Changing a nanobody against a CHCH domain protein

The site on this CHCH domain-containing protein from Stentor coeruleus poses a problem of mixed chemistry. Its helices place leucine, methionine and alanine side chains among acidic and basic ones, so a binder has to cover nonpolar surface while accommodating nearby charges. All structures and binding outcomes here are computed predictions, not measurements.

Target sequence: MAHRGFSGSSAPMSYKQCLLSKEMHFECLDEMKSENNYLCPDTWEAYKRWCPEDVRSRLHYMRKKDHYNRSIWSNNTNLG

Starting nanobody: QVQLVESGGGLVRTGGSLRLSCAASGSTLSKYIVKWYRQAPGLQREWIATILSKDIILYASSVEGRFTGSRENEETVYLYLNNLEPEDTAVYYCEVARLAFGPSYWGQGTQVTVSS

Computed backbone of the complex, before any changes:
Amino acid sequence: MAHRGFSGSSAPMSYKQCLLSKEMHFECLDEMKSENNYLCPDTWEAYKRWCPEDVRSRLHYMRKKDHYNRSIWSNNTNLG
Amino acid sequence: QVQLVESGGGLVRTGGSLRLSCAASGSTLSKYIVKWYRQAPGLQREWIATILSKDIILYASSVEGRFTGSRENEETVYLYLNNLEPEDTAVYYCEVARLAFGPSYWGQGTQVTVSS
Repeated sequence: MAHRGFSGSSAPMSYKQCLLSKEMHFECLDEMKSENNYLCPDTWEAYKRWCPEDVRSRLHYMRKKDHYNRSIWSNNTNLG
Repeated sequence: QVQLVESGGGLVRTGGSLRLSCAASGSTLSKYIVKWYRQAPGLQREWIATILSKDIILYASSVEGRFTGSRENEETVYLYLNNLEPEDTAVYYCEVARLAFGPSYWGQGTQVTVSS
């Protein structure tokens, strides 16, 4: 009966996709060595699609803390 | 050194279905995004879908609910076209791009023609 034309539209639990898209987006930013979201436009759009703005603000805050910690200890954390 | 082979286009009646594919050889697509576009005669190229992973797919509103993207392995991505209408007649292209901004690779395009 029900036609599913879009995999995300019938999935009420979106935090899994939020976390997956966040991981993809942050991996892209790490590759670019930049915090400019527009260097990673496709992952940025998916991340915005699945993660609400307040969640994204919190995740970017945590990323900035992690990035700072990694730069201090980069010679001791080869796997990050 | 990504070599793309596009296939699946053809002539189909209104209400019909087609499966387009975008396949790479000589490399994997694990670090790549696959995007689908179409271009009808006299119109600008239209973005249709972005397949980032098997679980993360974005669609243009014009095709949402009728078209389904699928990433089934590291070398092939599909676009299932359902409930086709004459307005869907176009050359369909896949673009393979990295997650980060940079150069991309395009397929040759495959013609989809929907008759009444």

Residues are numbered sequentially along each chain, not by an antibody scheme. At the start, the binder's CDR1 meets target Asp42 through Ile33 and a salt bridge from Lys35. CDR2 lies across target Gln17, Leu20, Met24, Asp42, Glu45, Ala46 and Arg49, while CDR3 reaches Cys28, Glu31 and Met32. Each step makes replacements in the binder and is compared with the reference, the best design so far.

Step 1. Changing Lys54 to Glu, Ala97 to His and Leu99 to Ile gives a design that ranks better and becomes the reference. In CDR3, Ala97 has no steady contact, whereas His97 hydrogen-bonds to target Asp42. Ile99 trades the leucine's contact with target Cys28 for Met24 and Thr43. In CDR2, position 54 stays clear of the target, but Ser53 now touches its Met24. The hydrogen bond may help, though no replacement is tested alone.

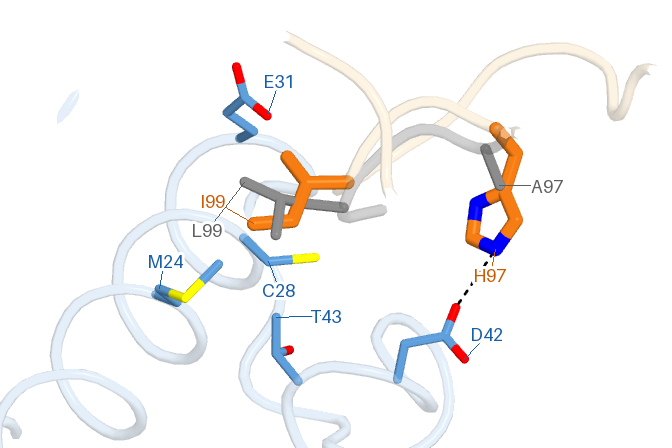
Leu99 to Ile and Ala97 to His near target Met24, Cys28, Asp42 and Thr43, with old side chains gray, new ones orange and target residues blue. Throughout, dashed lines are the polar contacts of just the one model drawn; the text goes by what most predictions agree on, which may be fewer bonds.

Step 2. With Leu52 to Asn in CDR2, the design scores far below the reference. Leucine rests against target Met24 and Asp42; asparagine meets Leu20 instead, in a different binding pose. The two are similar in size, which suggests that a polar amide cannot supply the hydrophobic contact that holds the original arrangement.

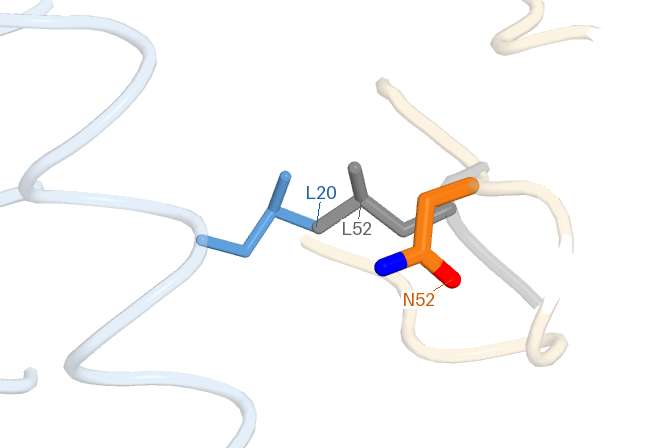
Leu52 to Asn beside target Leu20, with the old binder superimposed on the new pose.

Step 3. Leu52 to Trp, Asp55 to Tyr and Leu58 to Gln, all in CDR2, rank far worse together. In the reference, Leu52 covers target Met24, Asp55 touches Leu20 and makes a backbone hydrogen bond with Gln17, and Leu58 lies against Glu45, Ala46 and Arg49. The variant has no reliable placement, so added bulk and lost hydrophobicity cannot be separated as causes.

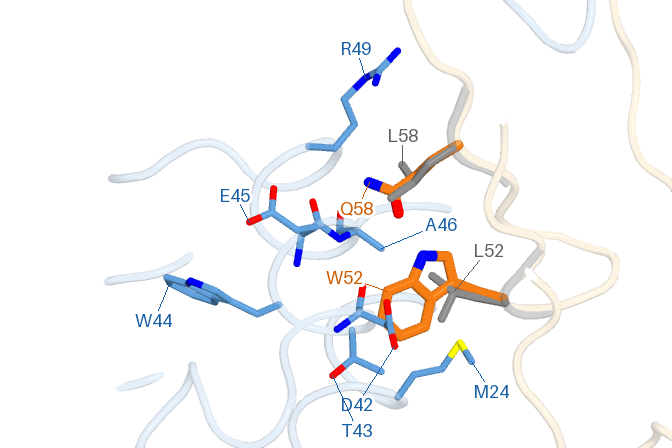
Leu52 to Trp and Leu58 to Gln, overlaid on the earlier pose near target Met24, Asp42, Ala46 and Arg49.

Step 4. Asp55 to Glu leaves the ranking about the same, and the reference stays. The longer acid keeps the contacts with target Gln17 and Leu20 and adds a salt bridge to Lys16, while binder Ile99 shifts from target Met24 and Thr43 to Cys28. The new ion pair brings no evident gain, perhaps because water competes for both charges.

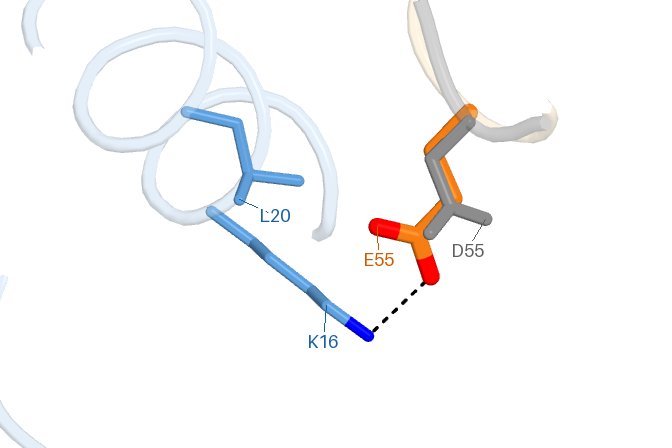
Asp55 to Glu with target Lys16 and Leu20.

Step 5. Leu58 to Ala is expected to make a much weaker binder. The leucine spans target Glu45, Ala46 and Arg49, and with only a methyl group there the complex cannot be modelled with confidence. Glutamate and arginine have hydrocarbon stems beneath their charged tips, so together with alanine they probably offer a nonpolar patch that needs a larger side chain to cover it.

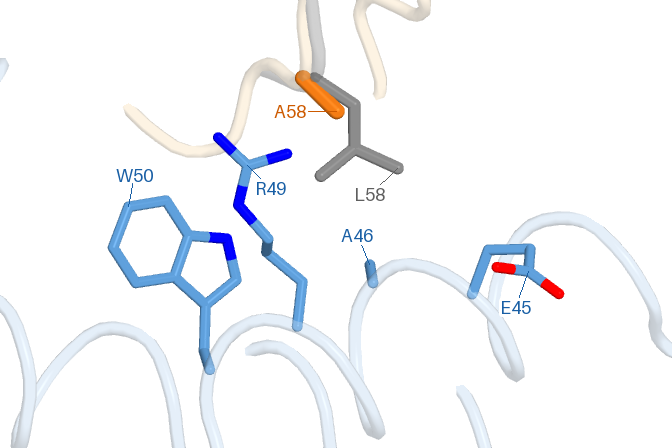
Leu58 to Ala, overlaid on the earlier pose beside target Glu45, Ala46, Arg49 and Trp50.

Step 6. Combining Ile33 to Glu, Asp55 to Thr and Ile99 to Met scores far below the reference. The original residues touch target Asp42, Gln17 and Leu20, and Met24 and Thr43, respectively; the variant finds no convincing pose. Glu33 would put a negative charge beside target Asp42, making repulsion plausible, but the other replacements may also contribute.

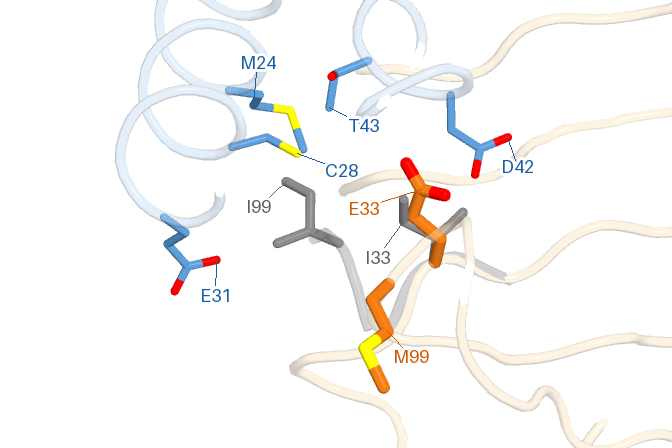
Ile99 to Met and Ile33 to Glu, overlaid on the earlier pose near target Met24, Cys28, Asp42 and Thr43.

Step 7. The design carrying Ser53 to Thr, Leu58 to Phe and Phe101 to Tyr ranks far worse. In the reference, Ser53 touches target Met24, Leu58 covers the Ala46 patch, and Phe101 in CDR3 meets Met32. Each replacement looks conservative, yet each adds volume, and the resulting pose is uncertain. The contacts do not reveal which is responsible.

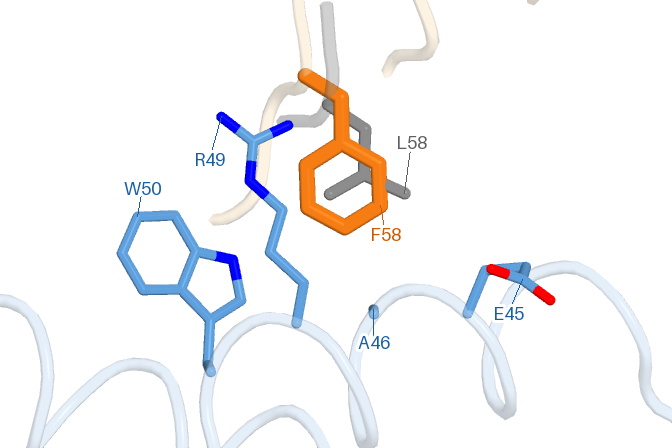
Leu58 to Phe with target Glu45, Ala46, Arg49 and Trp50.

Step 8. Replacing Ile56 with Thr in CDR2 yields what is expected to be a far weaker binder. Isoleucine sits against target Gln17 and Leu20, whereas threonine hydrogen-bonds to Gln17 and loses Leu20. Both side chains are beta-branched, so the likely cost is the missing hydrocarbon surface, which the hydrogen bond does not repay.

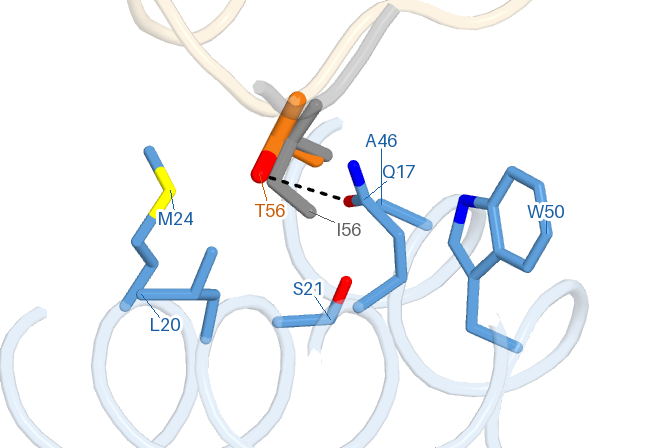
Ile56 to Thr among target Gln17, Leu20, Ser21 and Met24.

Step 9. Thr28 to Ser in CDR1 scores level with the reference and is not kept. Neither side chain makes a steady contact with the target, which fits the lack of effect. Elsewhere, binder Asp55 gains a salt bridge to target Lys16, a pairing that again brings no advantage.

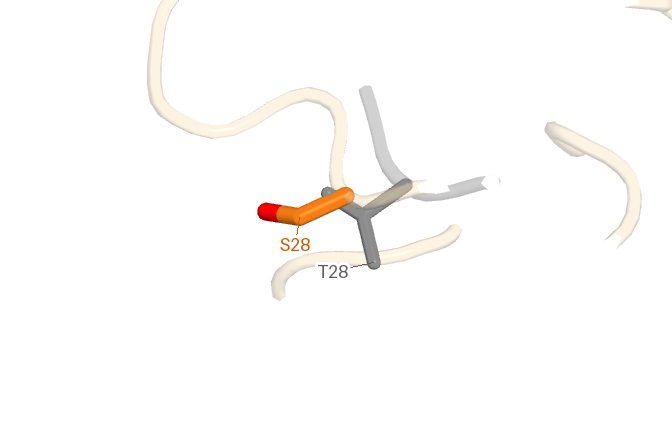
Thr28 to Ser, with no target residue near enough to draw.

Step 10. Ile99 to Phe ranks worse. The ring keeps the contacts with target Met24 and Thr43 and adds Cys28, but binder Ala100 loses target Glu31 and binder Phe101 loses Met32. The larger side chain seems to gain its own contact at the expense of its CDR3 neighbours.

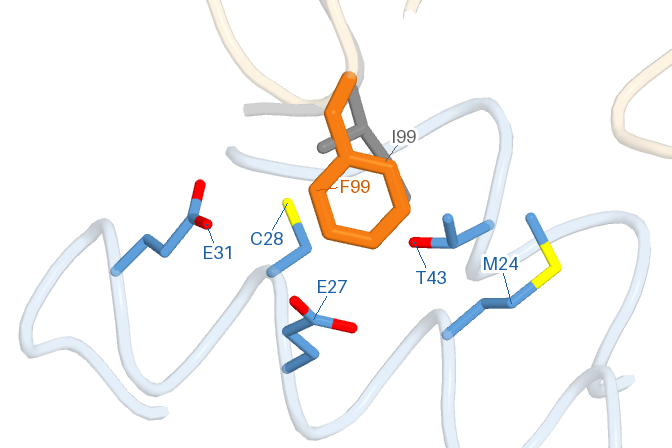
Ile99 to Phe near target Met24, Cys28, Glu31 and Thr43.

Step 11. After Ala100 to Ser, the ranking is essentially unchanged, so alanine stays. Alanine touches target Glu31 and Met32; serine keeps Met32 and hydrogen-bonds to Glu31. That bond may only offset the cost of taking the hydroxyl out of water.

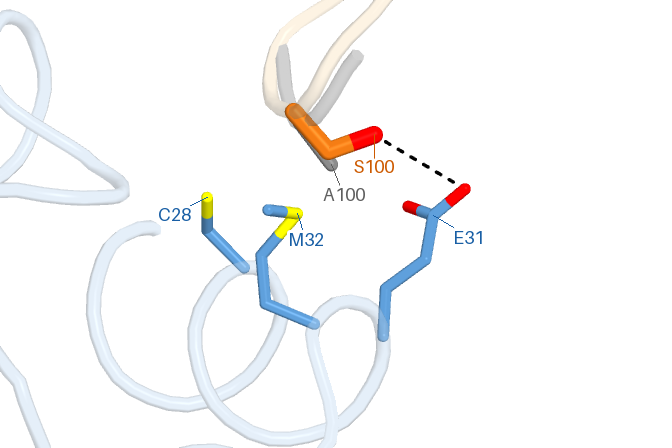
Ala100 to Ser with target Cys28, Glu31 and Met32.

Step 12. His97 to Lys scores above the reference and takes its place. The hydrogen bond to target Asp42 becomes a salt bridge, and binder Lys35 gains close contact with the same aspartate. Binder Ile99 moves from target Met24 and Thr43 to Cys28, and Ser53 leaves Met24. Lysine carries a full positive charge where histidine is mostly neutral, which probably suits the carboxylate well enough to outweigh those losses.

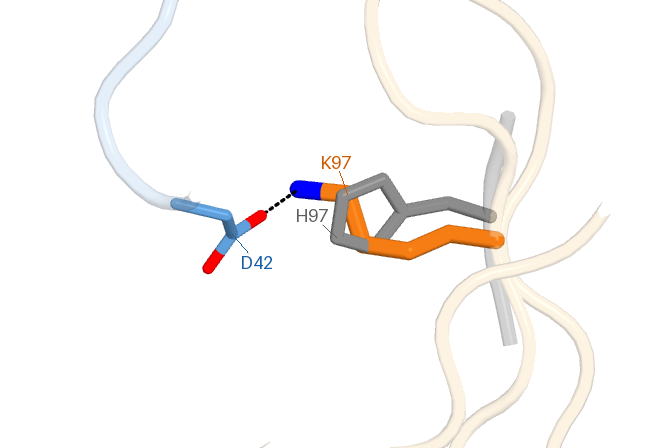
His97 to Lys facing target Asp42.

Step 13. Leu52 to Tyr ranks on a par with the reference and is not carried forward. Tyrosine retains target Met24 and Asp42, adds Ala46 and hydrogen-bonds to the Asp42 backbone. Binder Ile56 also gains target Met24, and Ile99 gains Glu27 and Thr43. Unlike asparagine, the ring apparently supplies enough nonpolar surface, although the extra contacts bring no net benefit.

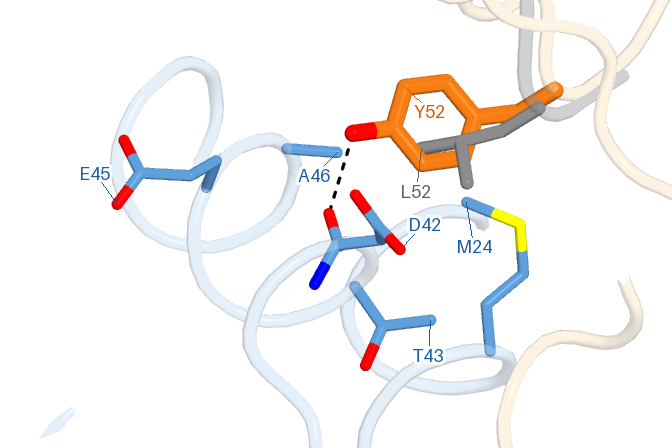
Leu52 to Tyr near target Met24, Asp42, Thr43 and Ala46.

Step 14. Together, Leu52 to Glu, Asp55 to Glu and Ile56 to Pro are expected to give a much weaker binder, with no dependable pose. Glu55 alone is neutral in step 4, so suspicion falls on the others. Glu52 would bring an acid to where leucine meets target Met24 and Asp42, and Pro56 would constrain the backbone where isoleucine covers Gln17, Leu20 and Ser21.

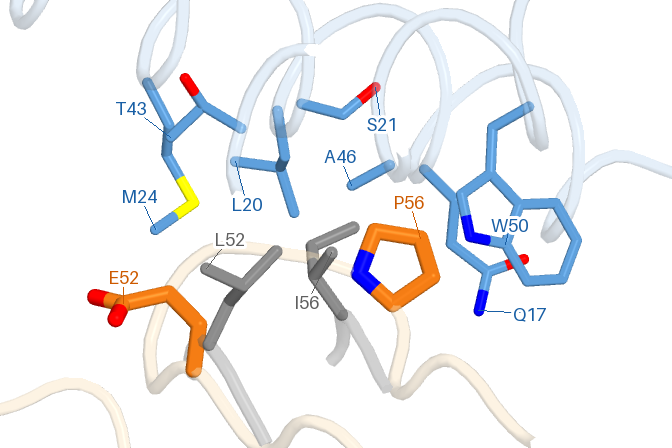
Leu52 to Glu and Ile56 to Pro, overlaid on the earlier pose near target Gln17, Leu20, Met24 and Ala46.

Step 15. Leu52 to Gly scores far below the reference. The side chain that lies against target Met24 and Asp42 is gone, and the binder's position becomes uncertain. Glycine may also loosen the loop, but the asparagine and tyrosine results point to a need for substantial hydrophobic surface here.

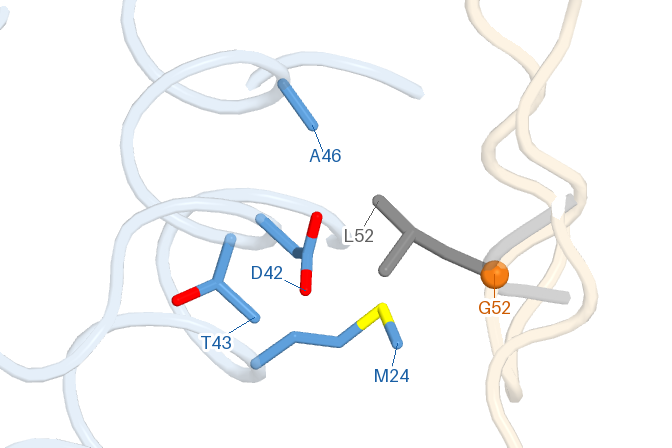
Leu52 to Gly, overlaid on the earlier pose beside target Met24, Asp42, Thr43 and Ala46.

Step 16. With Ser53 to Trp, the design is expected to be a stronger binder and becomes the reference. Serine has no steady contact at this stage, while the indole lies against target Met24. Binder Leu52 shifts from target Asp42 to Thr43 and Ala46, Glu54 reaches Leu20, and Asp55 loses its backbone hydrogen bond with Gln17. Covering the methionine with a broad aromatic ring is the likely source of the gain.

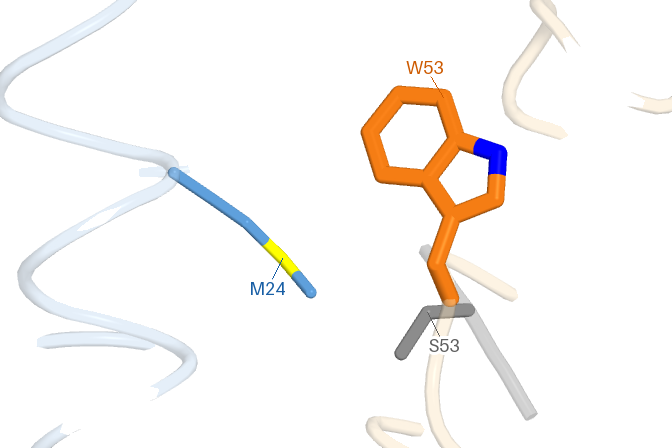
Ser53 to Trp beside target Met24.

Step 17. Ile56 to Leu, Leu58 to Lys and Ala100 to Glu rank far worse in combination, and no trustworthy pose emerges. Ile56 normally covers target Gln17, Leu20 and Met24. Lys58 would place a positive charge near target Arg49, and Glu100 a negative one near Glu31. Either repulsion could matter, as could the altered branching at 56, but none is isolated.

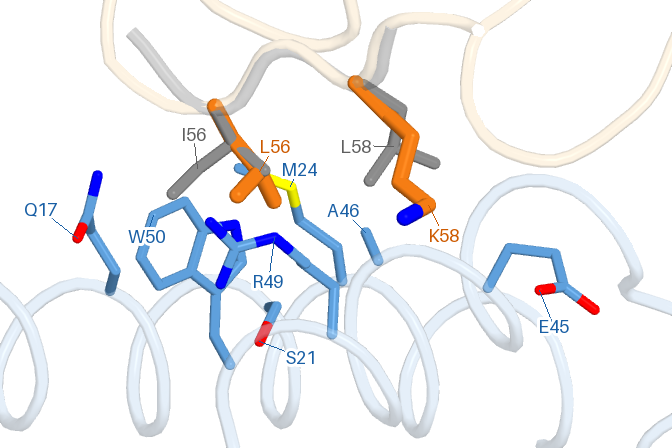
Ile56 to Leu and Leu58 to Lys, overlaid on the earlier pose near target Gln17, Met24, Ala46 and Arg49.

The best design overall comes from step 16, carrying Ser53 to Trp, Lys54 to Glu, Ala97 to Lys and Leu99 to Ile. It ranks far better than the start, with a moderately confident predicted interface.

Final nanobody: QVQLVESGGGLVRTGGSLRLSCAASGSTLSKYIVKWYRQAPGLQREWIATILWEDIILYASSVEGRFTGSRENEETVYLYLNNLEPEDTAVYYCEVKRIAFGPSYWGQGTQVTVSS

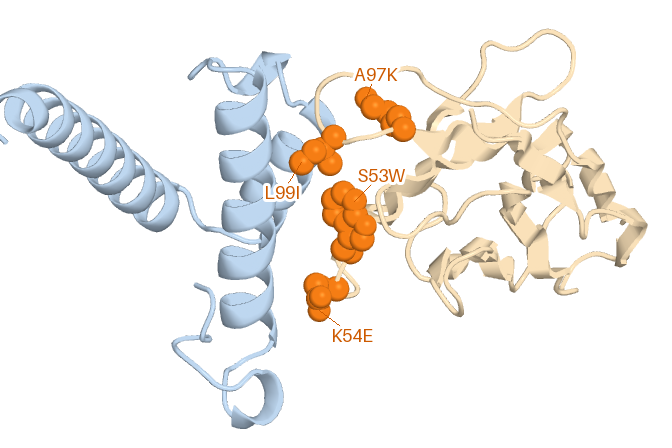
The final complex, with the target pale blue, the binder pale orange and side chains that differ from the start as orange spheres.

The predictions favor a hydrophobic CDR2 paired with positive charge at target Asp42. On the binder, that means leucine or tyrosine at 52 and tryptophan at 53 against target Met24, isoleucine at 56 against Leu20, and leucine at 58 over Glu45, Ala46 and Arg49. Binder Lys97 joins Lys35 in pairing with the aspartate. In CDR3, isoleucine suits 99 better than phenylalanine, and a small residue at 100 sits comfortably with Phe101 against target Glu31 and Met32. The predictions argue against shrinking 52 or 58, putting small polar residues at 52 or 56 and, less certainly, placing like charges near target Glu31, Asp42 or Arg49. An added hydrogen bond is a poor trade when it costs hydrophobic contact.